The target is a bacterial Rieske 2Fe-2S domain-containing protein.

Target sequence: MAAPLPLLLCRLDELADGAARGFDPAGCGQDSILMVRQGTHLYGYRDLCPHYGDTPMAWRRHAYLNADGTHIVCAAHGALFEIDSGACVRGPCLGQALTPIALTVDASGNVLLTSD

Starting minibinder sequence: NIYKKAIEFLDKETEKLKNKLLKLIENGEYEKIKEFTNDDLQKFINEVYKKLKKKFGKGKGLSDEEAFFIFDGFLHFQHREMYKLFRYIN

Modelled complex:
Amino acid sequence: MAAPLPLLLCRLDELADGAARGFDPAGCGQDSILMVRQGTHLYGYRDLCPHYGDTPMAWRRHAYLNADGTHIVCAAHGALFEIDSGACVRGPCLGQALTPIALTVDASGNVLLTSD
Amino acid sequence: NIYKKAIEFLDKETEKLKNKLLKLIENGEYEKIKEFTNDDLQKFINEVYKKLKKKFGKGKGLSDEEAFFIFDGFLHFQHREMYKLFRYIN
């Protein structure tokens, strides 16, 4: 993917505090990025579970969190990941982590993809 | 053979959930689909695995390793089918 950076993904106020969403910048019909908002912080990861390396995380669009909103879940096999680090803390992916995506929120409230 | 029977069993068990969720779509009850959490899904998956092991496991044809292998591969397939059906529900 050679899209020019930074890439505008969305506005911060489109995502409620404690919520998660996917994003499909390639327009391919499947989200490739997931993000989670905690207060003024956003945490972004590739929407790929390390268990098989090619498994999208959600069973239903935007459904990336467990019921109490404390962890990111791979719906396929139930692995739990820490929101702020992407580290697997339970399940078949122990010792592995989600691939982080560099996100920033600018002064106007735009969420930008800024990875190298 | 026993692997085919195990896969048919898993397909029948998971079809129950798919049909329940698809009926909500048919009835326009999209908010009820959103109430079905990842925790609910994992609970269902764990119960199906317990049923698989009771019916086909220990002394009934599948070793623990074989049962896990069949189940893990089936879950990968099932997950992609679920995503295809429900990826447009926000």

All structures and binding changes here come from computational prediction, and none has been measured.

## Candidate 1

In Leu75Val/Phe86Ile/Asn90His, the outgoing binder residues rest against target His77, Trp59/Arg60 and His62, respectively. With these substitutions, the binder's predicted hold loosens sharply. Val75 and Ile86 keep their partners, but His90 finds none, and binder Met82 and Ile89 slip off target Trp59 and Arg60. Poorer packing there may be responsible, though no single substitution can be blamed.

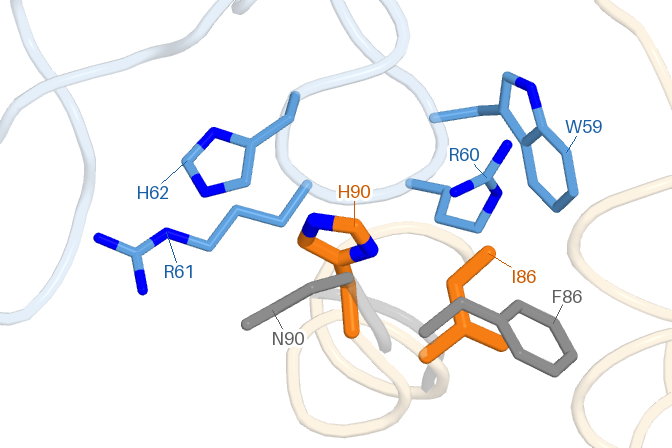
Phe86Ile and Asn90His near target Trp59, Arg60 and His62, with old side chains gray, new ones orange and target residues blue. The close-ups each come from a single predicted structure, whose polar contacts are dashed; the description keeps to bonds found in a majority of the models.

## Candidate 2

Phe36Tyr/Leu41Phe changes two binder residues that lie against target Trp59. Afterward, predicted affinity is much lower. Tyr36 stays on the tryptophan, while Phe41 contacts target Ala75 instead. The pocket around that ring may have little room for extra bulk or a hydroxyl.

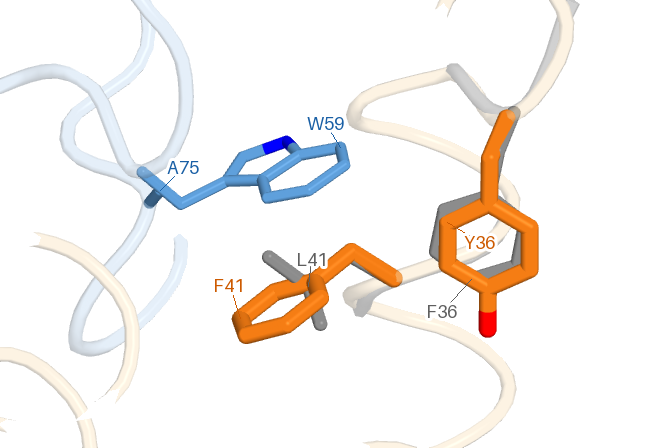
Leu41Phe and Phe36Tyr beside target Trp59 and Ala75.

## Candidate 3

Asp72Leu replaces a helix 4 carboxylate that hydrogen-bonds to target Tyr52 and His77. The variant's modelled engagement fades. Leucine only grazes these residues and target His51, probably because the site calls for a hydrogen-bonding side chain.

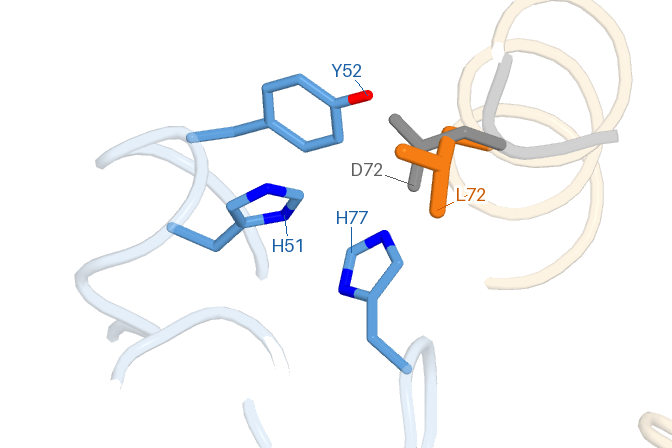
Asp72Leu near target His51, Tyr52 and His77.

## Candidate 4

Arg80Lys swaps a helix 4 arginine that hydrogen-bonds to the backbone of target Asp54. The predicted effect on binding is an improvement. Lys80 forms a salt bridge with the same aspartate, so the positive charge seems better placed. This becomes the best design so far.

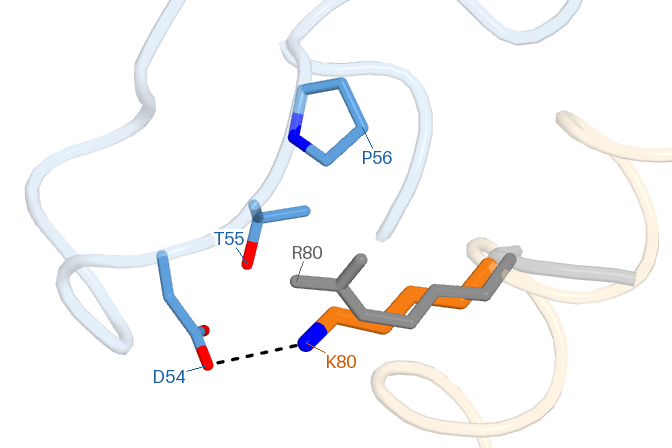
Arg80Lys beside target Asp54, Thr55 and Pro56.

## Candidate 5

Next is Asn38Ile/Leu75Trp. Binder Asn38, in helix 3, hydrogen-bonds to the backbone of target Ala63 and Leu65, while Leu75 leans on target His77. The computed hold loosens greatly. Trp75 adds a bond to the backbone of target Ala76, but Ile38 keeps only its contact with target Val73. Losing the asparagine's bonds is a plausible cause, although the tryptophan could contribute.

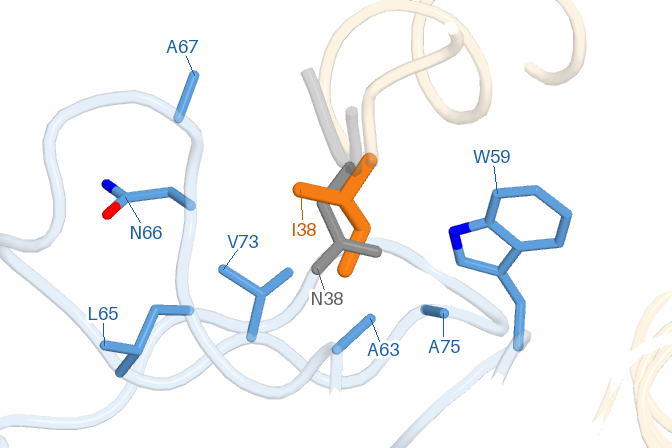
Asn38Ile among target Ala63, Leu65 and Val73.

## Candidate 6

Gln42Glu alters a helix 3 amide that hydrogen-bonds to the backbone of target Ala75 and Gly78. After this substitution, expected affinity is lower. Glu42 trades both bonds for a salt bridge with target Arg90. Glutamate cannot donate hydrogen bonds, and in this setting the charge pair apparently fails to compensate.

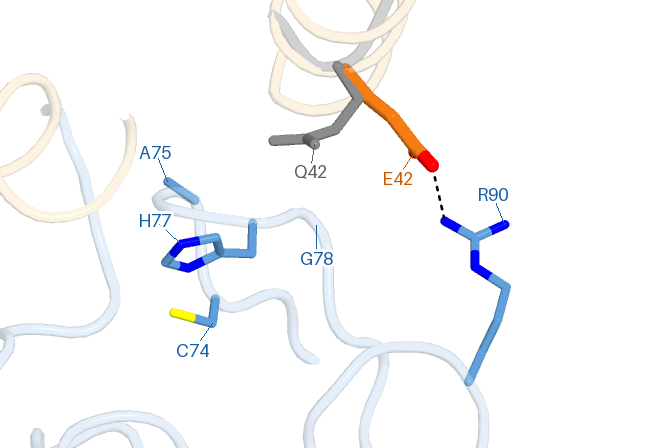
Gln42Glu near target Ala75, Gly78 and Arg90.

## Candidate 7

Leu21Val/Leu75Ala/Arg87Leu affects two binder leucines, touching target Trp59 and His77, and an arginine bonded to the backbone of target Gly29 and Arg61. Predicted engagement fades badly. Val21 no longer reaches the target, and Ala75 and Leu87 merely brush it. Thinning three contacts at once probably explains the loss.

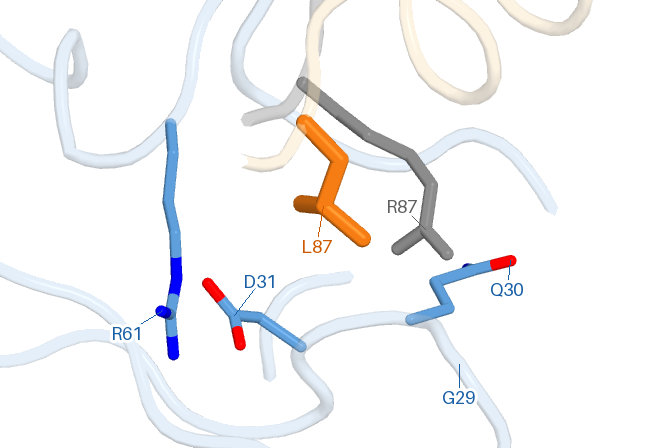
Arg87Leu near target Gly29, Gln30 and Arg61.

## Candidate 8

Lys18Arg/Ile45Arg/Tyr88His starts from binder residues that do little: Lys18 has no lasting contact, Ile45 skims target Ala75 and Ala76, and Tyr88 skims target Gly29. Together they improve modelled binding.

Arg45 now reaches from helix 3 to hydrogen-bond with the backbone of both alanines, while Arg18 and His88 remain peripheral. A long donor suits exposed backbone carbonyls, making Arg45 the likeliest contributor, though it is not tested alone. All three substitutions join Lys80 in the best design so far.

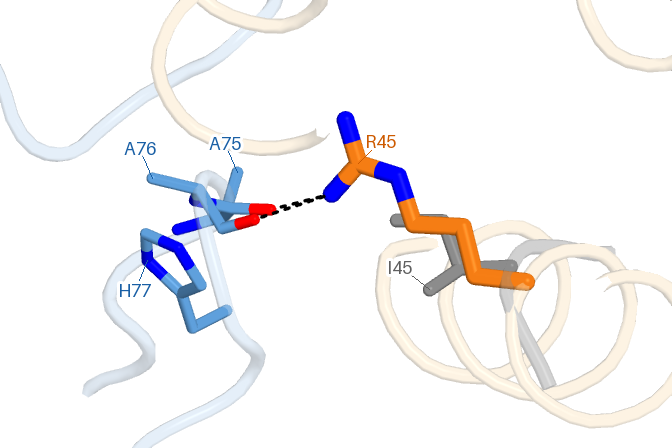
Ile45Arg beside target Ala75, Ala76 and His77.

## Candidate 9

Asp39Ile/Leu41Ala replaces the binder aspartate bonded to the backbone of target Ala67 and a leucine against target Trp59. The predicted hold becomes far looser. Ile39 loses contact, Ala41 offers the ring less surface, and binder Asn38 drops its bond to target Ala63. The start of helix 3 seems to sit less well.

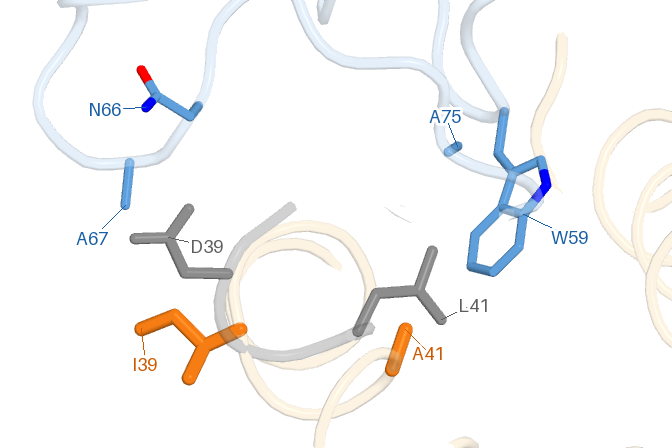
Leu41Ala and Asp39Ile near target Trp59 and Ala67.

## Candidate 10

Asn90Asp changes the binder's last residue, now only lightly touching target Arg60, Arg61 and His62. Computed affinity is about the same, and the substitution is not kept. Asp90 is equally detached, so the nearby arginines apparently gain little from its charge.

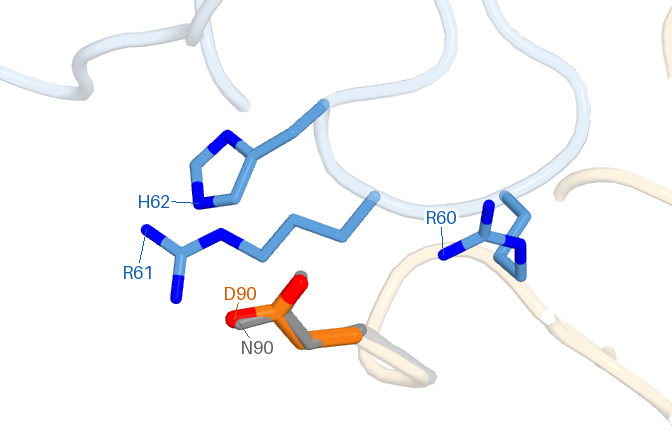
Asn90Asp near target Arg60, Arg61 and His62.

## Candidate 11

Tyr83His shrinks a helix 4 ring lying against target Gln30 and Pro56. Predicted engagement remains steady. His83 keeps both contacts, suggesting a smaller ring does the same job. Tyrosine stays.

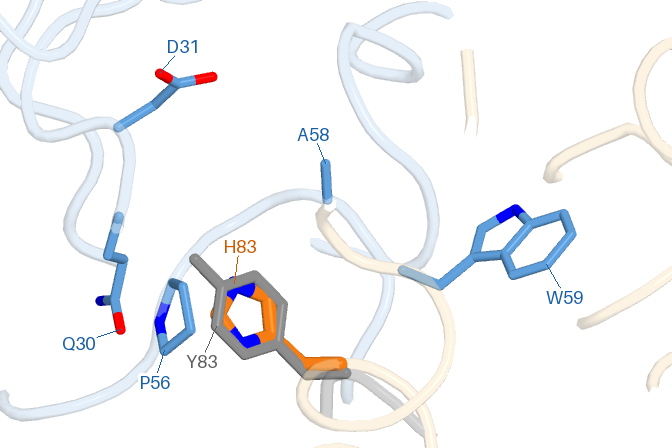
Tyr83His beside target Gln30 and Pro56.

## Candidate 12

His79Phe alters a helix 4 residue nestled among target Thr55, Trp59, Ala75 and Ala76 and bonded to the backbone of target Pro56. It does essentially nothing to modelled binding. Phe79 gives up the bond but lies against target Pro56 and Ala58 as well, so wider packing may offset the loss. Histidine stays.

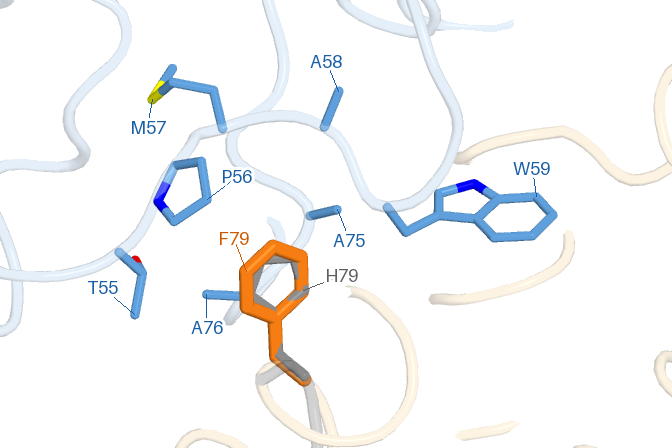
His79Phe among target Pro56, Ala58, Trp59 and Ala76.

## Candidate 13

Leu75Phe enlarges the binder side chain resting on target His77. The expected hold is about unchanged, and leucine stays. Phe75 makes only glancing contact, while binder Arg45 and Asp72 pick up packing nearby. The position evidently tolerates a ring without profiting from it.

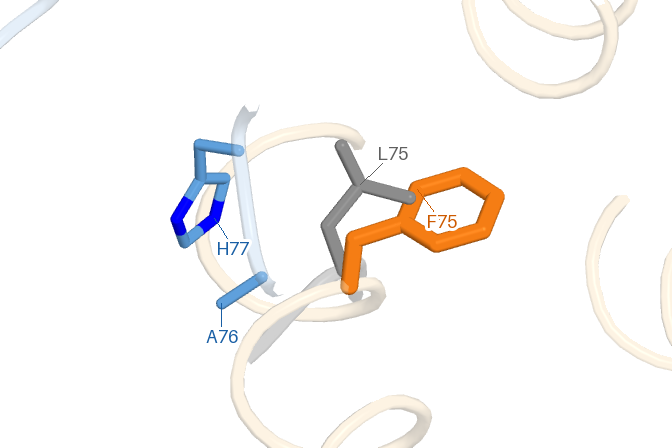
Leu75Phe near target Ala76 and His77.

## Candidate 14

Phe36Tyr/Asp39Ile/Tyr83Met changes binder residues contacting target Trp59, Ala67 and Gln30/Pro56, respectively. Predicted affinity is much lower. Tyr36 keeps its contact, Ile39 touches Ala67 without the hydrogen bond, and Met83 retains only Pro56. The first two substitutions each appeared in an earlier large loss, which makes both suspects.

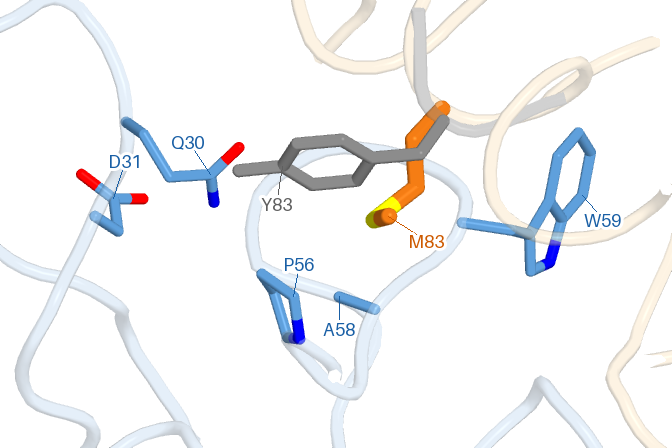
Tyr83Met near target Gln30, Pro56 and Trp59.

## Candidate 15

Phe36Asp acts alone on the binder loop residue covering target Trp59. Modelled engagement fades steeply. Asp36 still touches the ring, but binder Leu21 comes away from it. A small charged group is probably a poor replacement in this hydrophobic cluster.

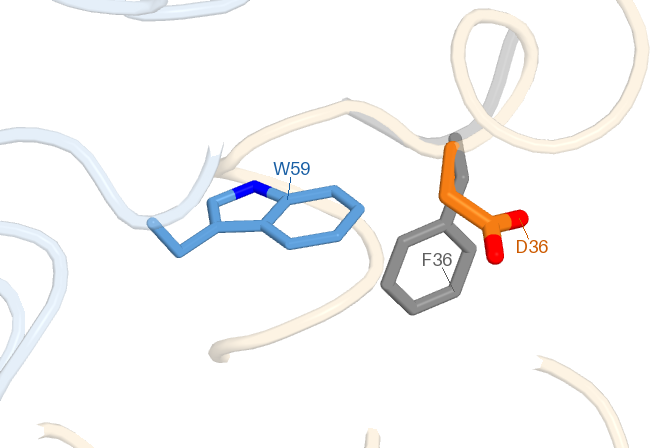
Phe36Asp beside target Trp59.

## Candidate 16

In His76Tyr/Phe86Ile/Arg87Gln, binder His76 starts against target Tyr52 and bonded to target Thr55, Phe86 touches target Trp59, and Arg87 bonds to the backbone of target Gly29. The set greatly reduces predicted binding. Tyr76 bonds to target Asp54 instead, Ile86 still reaches Trp59, and Gln87 loses the Gly29 bond. Phe86Ile has now featured in two large losses, though never alone.

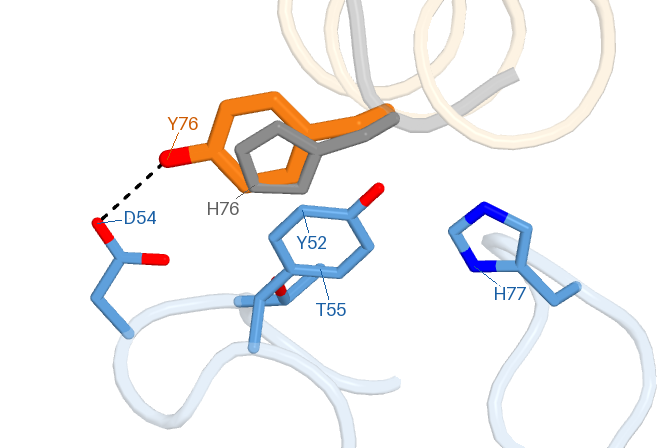
His76Tyr among target Tyr52, Asp54 and Thr55.

## Candidate 17

Tyr83Met alone removes the binder ring from target Gln30 and Pro56. The computed hold is about unchanged, so tyrosine stays. Met83 keeps Pro56, and binder Arg87 picks up Gln30. Candidate 14's loss therefore probably involves Phe36Tyr, Asp39Ile or both.

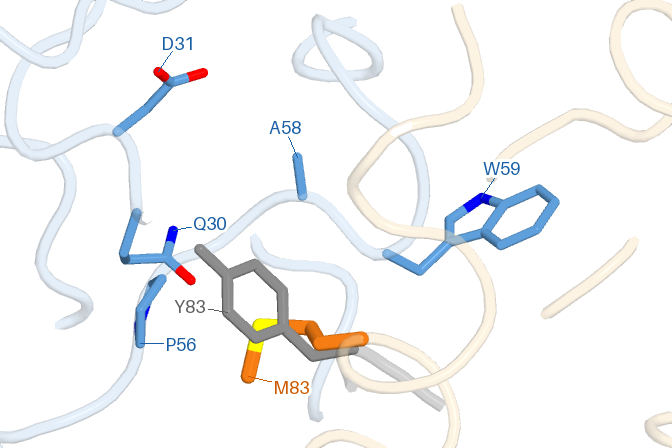
Tyr83Met beside target Gln30, Pro56 and Ala58.

## Candidate 18

Next comes Gln42Glu/Tyr83Arg. Binder Gln42 currently bonds to the backbone of target Ala75 and touches target Gly78, while Tyr83 lies on target Gln30 and Pro56. After the pair, predicted affinity is higher, making this the best design so far.

Glu42 again pairs with target Arg90. Arg83 keeps the Pro56 contact and hydrogen-bonds to target Gln30 and the backbone of target Ala58, although binder Lys80 loses its salt bridge. Since Gln42Glu alone was unfavorable, Arg83 may drive the gain. But glutamate could also cost less now, with binder Arg45 bonding to target Ala75 and the Gly78 bond already gone.

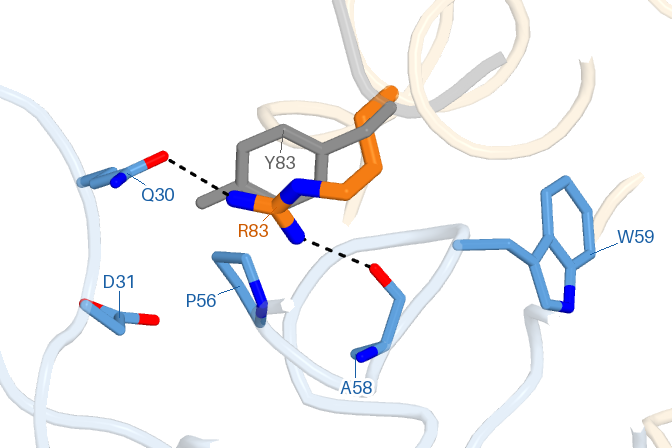
Tyr83Arg among target Gln30, Pro56 and Ala58.

## Candidate 19

Asn38Met replaces the binder amide bonded to the backbone of target Ala63 and Leu65. Predicted engagement fades sharply. Met38 touches target Val73 and Ala75 but makes neither bond, and binder Asp39 and Leu41 lose contacts too. As with isoleucine, hydrophobic contact seems unable to replace this polar anchor.

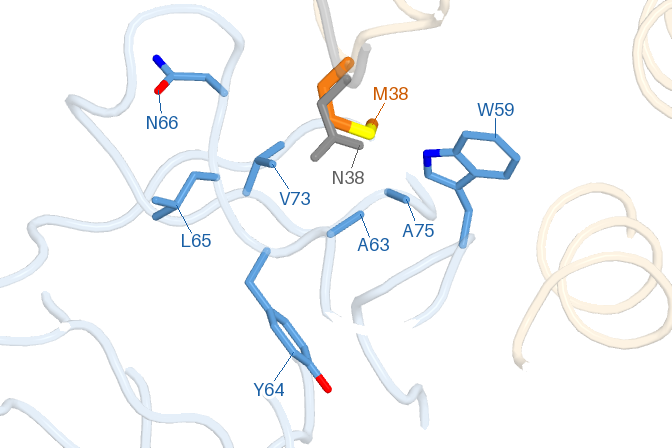
Asn38Met among target Ala63, Leu65, Val73 and Ala75.

## What the predictions favor

The best design overall is candidate 18, carrying Lys18Arg/Gln42Glu/Ile45Arg/Arg80Lys/Tyr83Arg/Tyr88His. It is predicted to bind far better than the start, with a confidently modelled interface.

Final sequence: NIYKKAIEFLDKETEKLRNKLLKLIENGEYEKIKEFTNDDLEKFRNEVYKKLKKKFGKGKGLSDEEAFFIFDGFLHFQHKEMRKLFRHIN

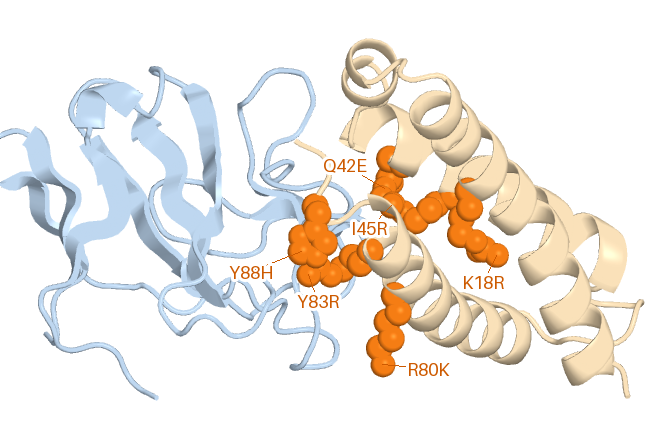
The final complex, with the target pale blue, the binder pale orange and side chains that differ from the start as orange spheres.

The predictions favor a hydrophobic pocket around target Trp59, built from binder Leu21, Ile33, Phe36, Leu41, Met82 and Phe86, with histidine or phenylalanine at 79. Avoid aspartate at 36, and be wary of resizing the others, although that evidence comes from combined substitutions.

They also favor specific polar anchors: binder Asn38 for the backbone of target Ala63 and Leu65, Asp72 for target Tyr52 and His77, and, less certainly, Asp39 for target Ala67 and Arg87 for target Gly29. Every candidate placing a hydrophobic residue at these positions is predicted to bind less well.

The modelled gains come with long, positively charged binder side chains: Lys80 near target Asp54, Arg45 at the backbone of target Ala75, and Arg83 at target Gln30 and Ala58, the last two supported only in combination. Judge a new salt bridge, such as binder Glu42 with target Arg90, against the hydrogen bonds it displaces.